Student: The starting design is an 86-residue minibinder against a cupin type-2 domain-containing protein.

Target: MSTIIRKNFDAPEETRPFEQGKGKLDLVDLDSGPVGRAVFEPGWQWSLHVKPIAGTDSCQAPHMGYCLSGRLAVRMDDGEQEEFGPGDLMVVPPGHDAWVVGDEACVMLDWQGVADYAKR

Starting design: QFSPAFREYLRSRIRELERRVAAADAAGDDSLEARRHRLFLTNFRWLLANPNALIAARVIMRRYVRVSTLPGVLSYPEIERLLRAQ

Structure prediction before any mutation:
């Protein structure tokens, strides 16, 4: 029995679409817990396309992630903001909004907070 | 896991933030300071519920030390000592 795990997000164990076709979260399960690949389409914003699912005033999911492509802005509830592009690591506490910057989709990996993210 | 000293520090900060948030809510205060108090209250409650989240704790605490005007805020080196204590 192999102790090595191989998973591919193109064969996800679960997919959670965002509202209005603005992207999706693909999940794979590892021994350490779920890991996600989120595809955020141009025009995606958490407060427009995930908030209707989550039901909270802002995103309460913490994130520890990596930007594969595209660009994402994150704004904390107190107004602090940061932008992430390809190769950037991301650590975001609960209490934020986020949106795609530019005309290209943003693809993010996320190791934290995806268990309940966009879960209907 | 967070040390007992760090958990007690979090509880002390939560008690102060709860008082400030309650006052801000009663006054209808949506100032930058009130938004910061609500955000840190959310973050510190989350940390208590997630006592292995050392990276997140450091990120949250660096910001808290930089922007908070409340009494009783420890310096970052003091907080780091609490995080390393067992």
């Amino acid at each position: 029995m192999s102790t090595i795990i191989r998973k591919n997000f193109d064969a996800p164990e679960e997919t959670r679409p965002f509202e209005q076709g603005k992207g999706k979260l693909d999940l794979v399960d590892l021994d350490s817990g779920p890991v996600g690949r989120a595809v955020f389409e141009p025009g995606w914003q958490w407060s427009l396309h995930v908030k209707p699912i989550a039901g909270t005033d802002s995103c309460q999911a913490p994130h520890m992630g990596y930007c594969l492509s595209g660009r994402l802005a994150v704004r904390m509830d107190d107004g602090e903001q940061e932008e992430f592009g390809p190769g950037d690591l991301m650590v975001v506490p609960p209490g934020h909004d986020a949106w795609v910057v530019g005309d290209e989709a943003c693809v993010m990996l996320d190791w934290q907070g995806v268990a309940d993210y966009a879960k209907r | 896991q967070f040390s007992p000293a760090f958990r007690e520090y979090l509880r002390s900060r939560i008690r102060e933030l709860e008082r400030r948030v309650a006052a801000a809510d009663a006054a209808g205060d949506d100032s930058l300071e009130a938004r910061r108090h609500r955000l840190f209250l959310t973050n510190f409650r989350w940390l208590l519920a997630n006592p292995n989240a050392l990276i997140a704790a450091r990120v949250i605490m660096r910001r808290y030390v930089r922007v908070s005007t409340l009494p009783g805020v420890l310096s970052y080196p003091e907080i780091e000592r609490l995080l390393r204590a067992q």

How does it sit?

Tutor: Its second and third helices lie across target strands and loops. Binder Arg36, Arg63 and Arg66 form salt bridges with an acidic patch made of target Asp78 and Glu80. Nearby, binder Trp46, Ile55, Val59 and Ile60 cover a nonpolar stretch comprising target Pro62, Met64, Val91, Pro93 and Pro94. Every structure here, and every gain, loss or tie, is computed rather than measured.

Student: Binder Arg63, on helix 3, rests against target Met76 and Glu80 and forms salt bridges with Asp78 and Glu80. Does Arg63Tyr leave predicted affinity intact?

Tutor: No, it drops sharply, and the complex can no longer be placed reliably. Tyrosine has bulk but no positive charge, so it probably cannot satisfy the neighboring carboxylates. The starting design remains the current lead.

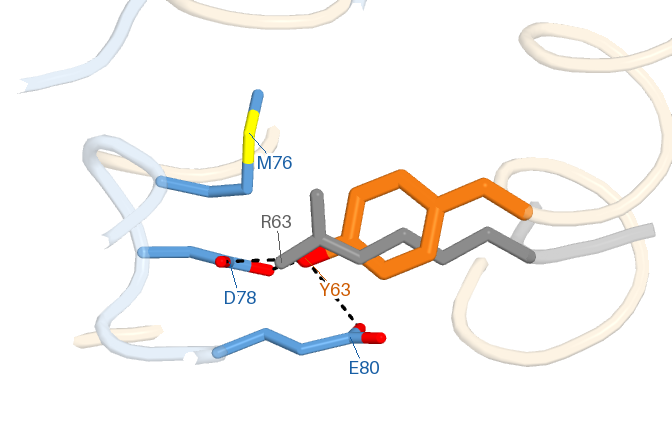
Arg63Tyr near target Met76, Asp78 and Glu80, with the old side chain gray, the new one orange and target residues blue. These views use one predicted model apiece and draw its polar contacts as dashes; a bond that most other predictions lack is treated as absent in the text.

Student: Binder Asn43 hydrogen-bonds to the backbone of target Pro94, Ile60 touches Pro93, and Arg66 shares Glu80 with Arg63. Does a design with Asn43Asp, Ile60Ala, Arg63Gln and Arg66Gln gain or lose against the current lead?

Tutor: It loses heavily in predicted affinity, with no dependable binding arrangement. Removing positive charges while adding a negative one plausibly suits this acidic site poorly, though no edit is isolated.

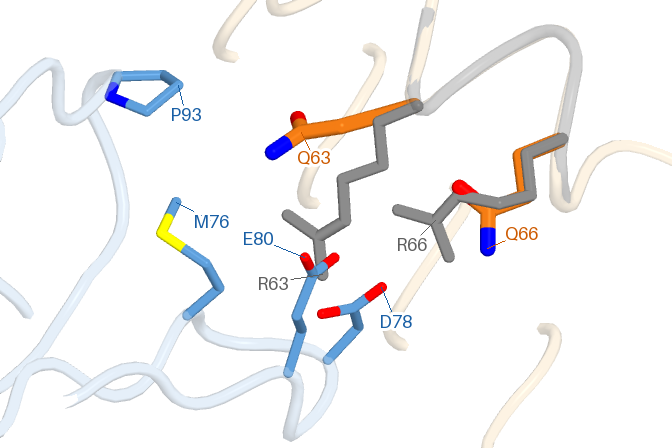
Arg63Gln and Arg66Gln laid onto the earlier pose, near target Met76, Asp78, Glu80 and Pro93.

Student: Evaluate Leu32Arg, Thr42Arg, Arg63Asn and Tyr76Leu together. Besides Arg63 at the acidic patch, binder Leu32 leans on target Asp78, Thr42 grazes Gln60 and Pro94, and Tyr76 makes no lasting contact.

Tutor: Predicted affinity decreases greatly, and the placement is uncertain. Arginines added on helix 2 do not rescue this design, perhaps because the position of a charge matters more than the total.

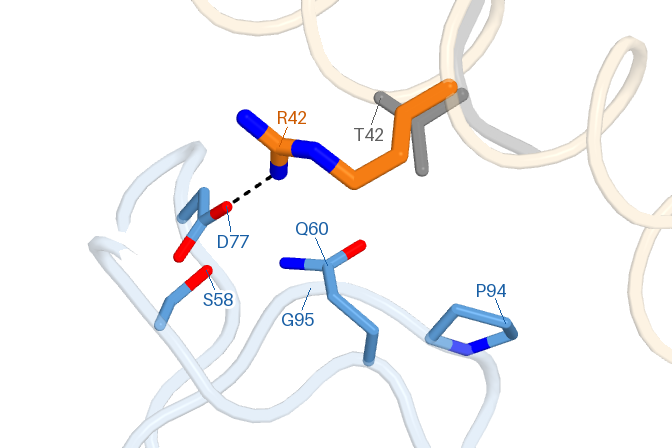
Thr42Arg near target Ser58, Gln60, Asp77, Pro94 and Gly95.

Student: Binder Trp46 lies against target Pro62 and Pro94, Ile60 meets Pro93, and Arg63 and Arg66 pair with the acids. Does affinity survive Trp46Tyr, Ile60Leu, Arg63His and Arg66His?

Tutor: No, it is predicted to fall steeply, with no trustworthy pose. The first two edits are conservative, whereas histidine is shorter than arginine and mostly neutral, so I suspect the lost salt bridges.

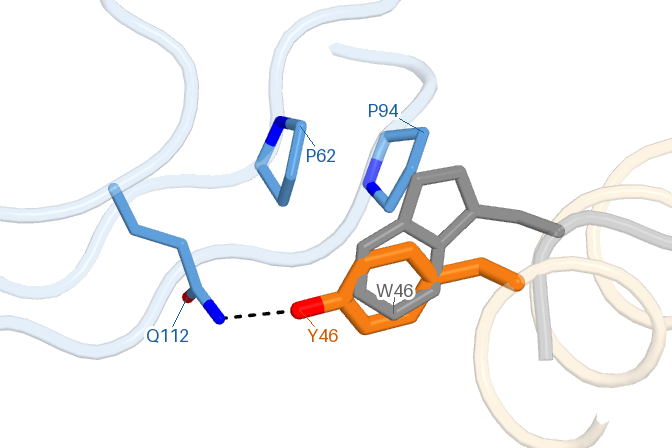
Trp46Tyr near target Pro62, Pro94 and Gln112.

Student: Take away just the salt bridge from binder Arg66 to target Glu80. Does Arg66Thr gain or lose?

Tutor: It loses predicted affinity, though less severely than the earlier designs. Thr66 has no stable contact, presumably being too short and uncharged to engage Glu80. The binder still docks, which suggests Arg66 has a supporting role.

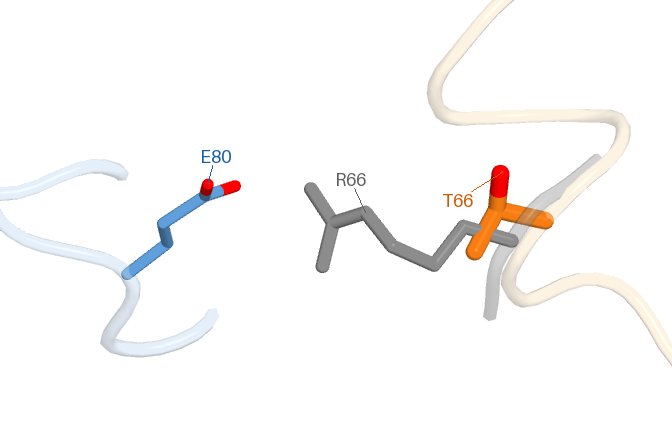
Arg66Thr beside target Glu80.

Student: Evaluate Asn43Ile, at the helix 2 residue that hydrogen-bonds to the backbone of target Pro94.

Tutor: There is no discernible effect on predicted affinity, so the current lead stays. Ile43 rests on target Pro93, and nonpolar contact may make up for the missing hydrogen bond. Elsewhere, binder Leu39 picks up Asp77, while Arg35 loses its contact with Asp78 and Arg63 leaves Met76.

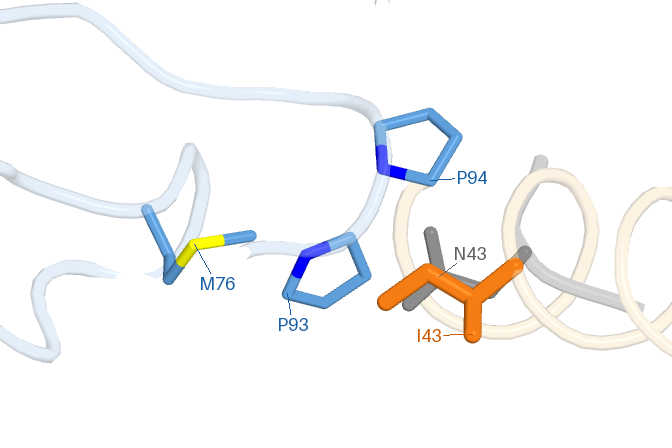
Asn43Ile near target Met76, Pro93 and Pro94.

Student: Binder Leu39 nestles against target Met76, Asp78 and Gly95. Ala5 is off the interface, Thr42 at its edge and Arg63 at the acids. Do Ala5Arg, Leu39Arg, Thr42Arg and Arg63Ser leave affinity intact?

Tutor: No, the predicted drop is large, and no convincing complex forms. Again extra arginines fail to stand in for Arg63, and replacing Leu39 may cost nonpolar contact too.

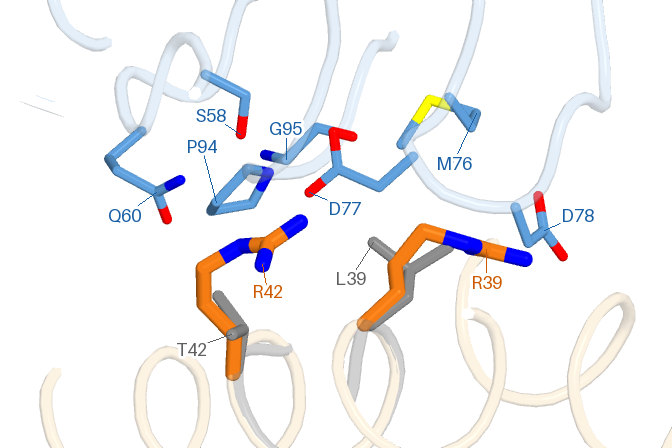
Leu39Arg and Thr42Arg laid onto the earlier pose, near target Gln60, Met76, Asp77, Asp78, Pro94 and Gly95.

Student: Binder Ile55, on helix 3, touches target Met64 and Val91. Does Ile55Trp gain or lose?

Tutor: Neither, by prediction, and it is not kept. Trp55 retains those partners and adds target Pro62, His63 and Gln112, while binder Leu39 reaches Asp77. There is apparently room for a large ring, but the contacts don't explain why the wider footprint earns nothing.

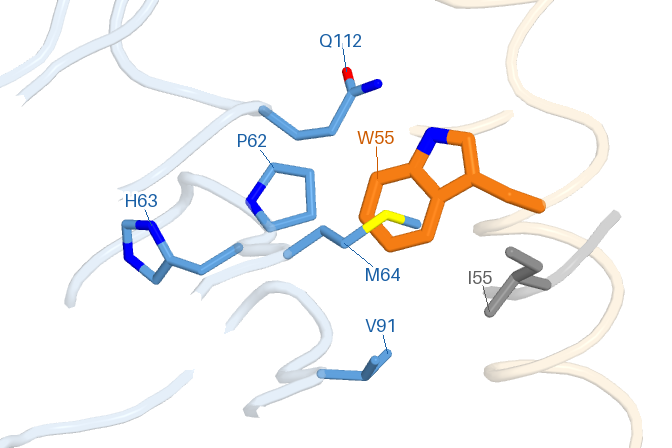
Ile55Trp among target Pro62, His63, Met64, Val91 and Gln112.

Student: Evaluate Arg63Ser alone, replacing the binder's link to target Met76, Asp78 and Glu80.

Tutor: Predicted affinity decreases drastically, and the pose becomes unreliable. Small serine fails just as bulky tyrosine does, which points to arginine's charge and reach. Losing Arg63 could therefore account for each combined design so far, leaving their other edits hard to judge.

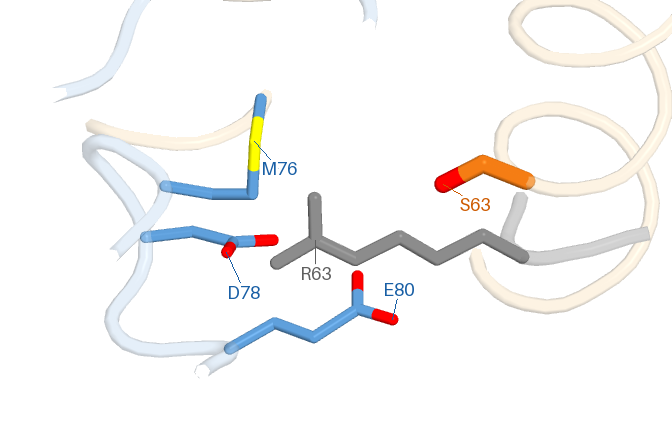
Arg63Ser near target Met76, Asp78 and Glu80.

Student: Binder Leu32, Leu39 and Arg63 all meet target Asp78, and Ile60 meets Pro93. Is affinity intact after Leu32Ile, Leu39Phe, Ile60Arg and Arg63Ala?

Tutor: No, it is predicted to be far weaker, with no settled placement. Alanine cannot pair with the acids, and an arginine one helical turn away, where a proline is the partner, seems no substitute.

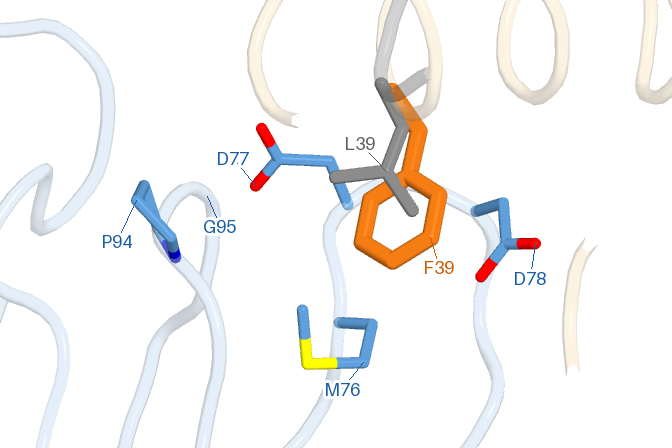
Leu39Phe laid onto the earlier pose, near target Met76, Asp77, Asp78, Pro94 and Gly95.

Student: Binder Arg36 forms a salt bridge with target Asp78, Arg63 and Arg66 both engage Glu80, and Ile60 touches Pro93. Does Arg36Glu with Ile60Leu, Arg63Ala and Arg66Asn gain or lose?

Tutor: It loses a great deal of predicted affinity, and its position is unresolved. The arginines behind the salt bridges are all gone, and Glu36 would likely repel Asp78.

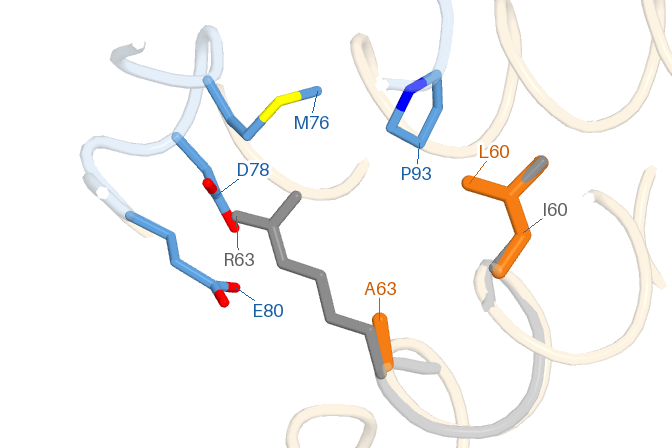
Arg63Ala and Ile60Leu laid onto the earlier pose, near target Met76, Asp78, Glu80 and Pro93.

Student: Evaluate Ala56Ile. Binder Ala56, on helix 3, has no regular contact with the target.

Tutor: Predicted affinity increases greatly, and this design becomes the current lead. Ile56 reaches target Pro62 and Gln112, and binder Val59 now touches Pro93 as well as Val91. The branched nonpolar side chain probably fills space that alanine leaves empty, seating the helix more snugly.

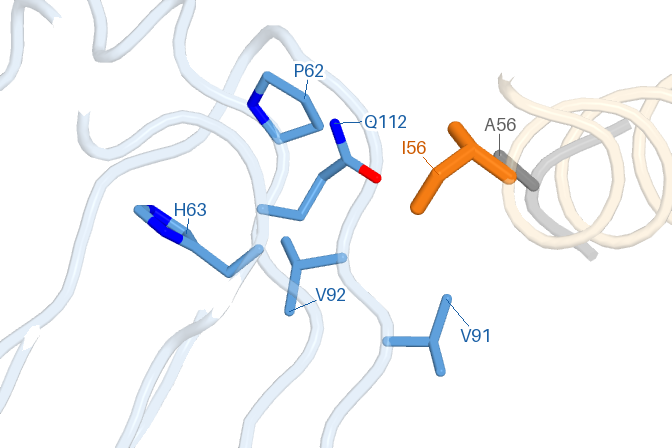
Ala56Ile near target Pro62, His63, Val91, Val92 and Gln112.

Student: With Ile56 carried forward, does Arg13Gln leave affinity intact? Binder Arg13 is on helix 1, clear of the target.

Tutor: Yes, predicted affinity is about the same, and the current lead stays. Gln13 makes no contact either, so this charge appears dispensable, unlike those facing the acids.

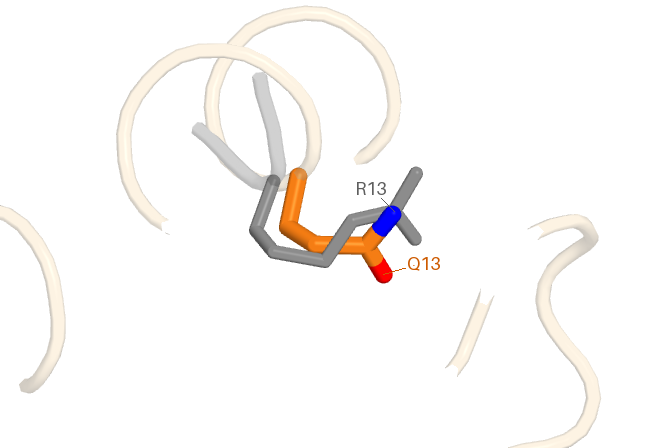
Arg13Gln, with no target residue close enough to draw.

Student: Binder Leu39 now touches target Met76, Asp77, Asp78 and Gly95. Val59 and Ile60 cover Pro93, and Arg63 bridges the acids. Does Leu39His with Val59Tyr, Ile60Met and Arg63Tyr gain or lose?

Tutor: It loses badly in predicted affinity, and no credible pose remains. Arg63Tyr alone is enough to undo the starting design, so it is the likeliest cause, even with Ile56 present.

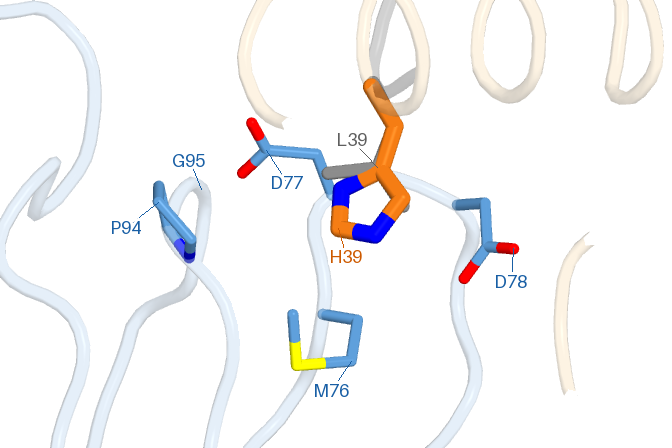
Leu39His near target Met76, Asp77, Asp78, Pro94 and Gly95.

Student: Evaluate Arg36Tyr, Leu39Phe, Asn43Leu and Ile56Thr. Binder Arg36 pairs with target Asp78, Leu39 lies beside it, Asn43 now only skims Pro93 and Pro94, and Ile56 meets Pro62 and Gln112.

Tutor: Predicted affinity decreases sharply, and the binder shifts. Tyr36 touches Asp78 without a salt bridge, Phe39 loses Gly95, Leu43 rests on Pro94, and Thr56 moves to Pro93. Binder Leu32 also leaves Asp78. The lost charge pair and the smaller, more polar residue at 56 are both plausible causes. Keeping Arg63 is evidently not enough.

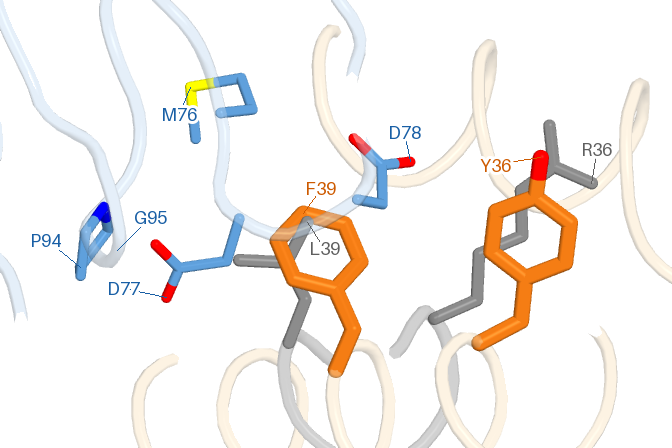
Leu39Phe and Arg36Tyr near target Met76, Asp77, Asp78, Pro94 and Gly95.

Student: Binder Ala53 sits in a loop without holding the target. Does Ala53Ser leave affinity intact?

Tutor: Yes, it is predicted to be essentially unchanged, and the current lead stands. Ser53 also stays off the target, so its hydroxyl presumably has little to contribute.

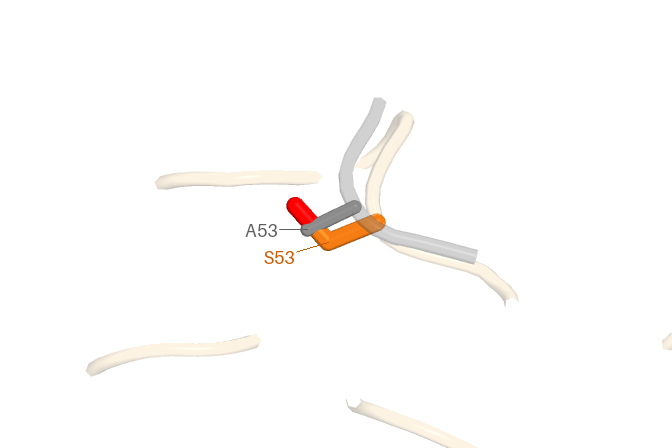
Ala53Ser, with no target residue near enough to show.

Student: Binder Trp46 lies against target Pro62 and Pro94. Does Trp46Met gain or lose?

Tutor: It loses predicted affinity. Met46 still touches both prolines, but binder Ile56 trades Gln112 for Val91, and Val59 loses Pro93. Flat aromatic rings stack well against proline, so flexible methionine probably gives poorer support with the same partners.

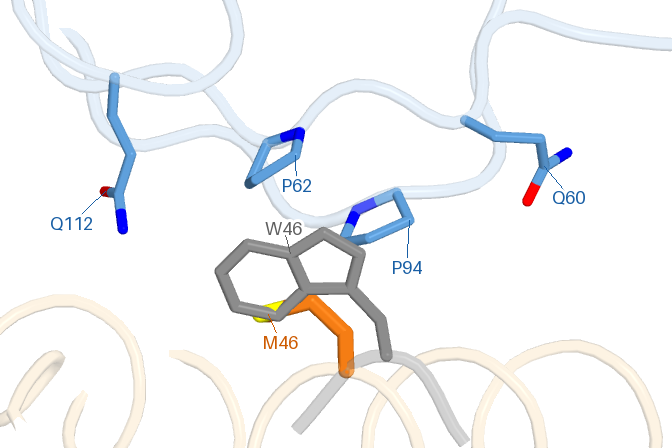
Trp46Met near target Gln60, Pro62, Pro94 and Gln112.

Student: Evaluate Glu8Arg, Asn43Gln, Ala53Ser and Leu54Thr. Binder Asn43 brushes target Pro93 and Pro94, while the other three have no persistent contact.

Tutor: Predicted affinity increases, making this the current lead. Gln43 lies against Pro94 and hydrogen-bonds to its backbone, while Ile56 lets go of Gln112. Arg8, Ser53 and Thr54 stay off the target. Glutamine's extra length may restore the bond that Asn43 makes in the starting design, but no design isolates it. Ala53Ser is neutral alone, and the other two could act indirectly.

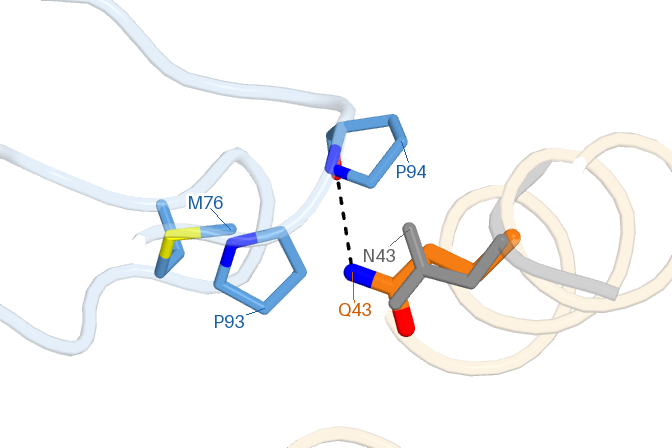
Asn43Gln near target Met76, Pro93 and Pro94.

Student: Which design is best overall?

Tutor: That last one, which carries Glu8Arg, Asn43Gln, Ala53Ser, Leu54Thr and Ala56Ile. It is predicted to bind far better than the start, with a confidently modelled interface.

Final design: QFSPAFRRYLRSRIRELERRVAAADAAGDDSLEARRHRLFLTQFRWLLANPNSTIIARVIMRRYVRVSTLPGVLSYPEIERLLRAQ

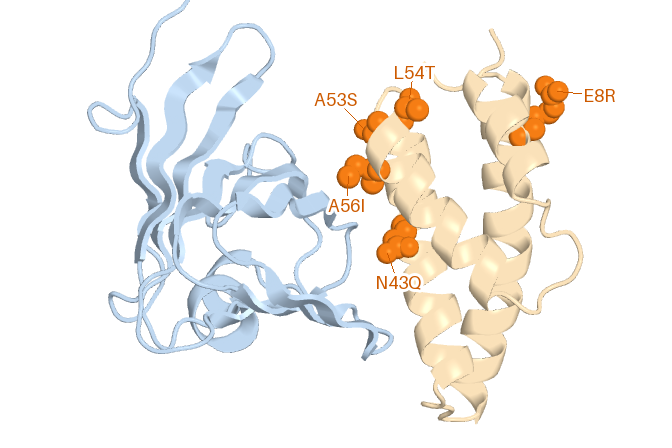
The final complex, with the target pale blue, the binder pale orange and side chains that differ from the start as orange spheres.

Student: So what does this target want from a binder?

Tutor: The predictions favor long, positive side chains facing target Asp78 and Glu80. Binder Arg63 matters most clearly, supported by Arg66 and probably Arg36, with Leu32 and Leu39 alongside Asp78.

On the nonpolar stretch, they favor tryptophan at binder position 46 against target Pro62 and Pro94, and isoleucine at 56 against Pro62, the clearest single gain. Binder Ile55, Val59 and Ile60 complete the cover over Met64, Val91 and Pro93. Glutamine fits at 43, reaching the Pro94 backbone, although isoleucine is tolerated there in the starting design.

The predictions argue against replacing the interface arginines with neutral residues, expecting charge elsewhere to compensate, or trading Trp46 for methionine. Extra bulk at 55 brings no computed benefit, so a larger footprint alone is not enough.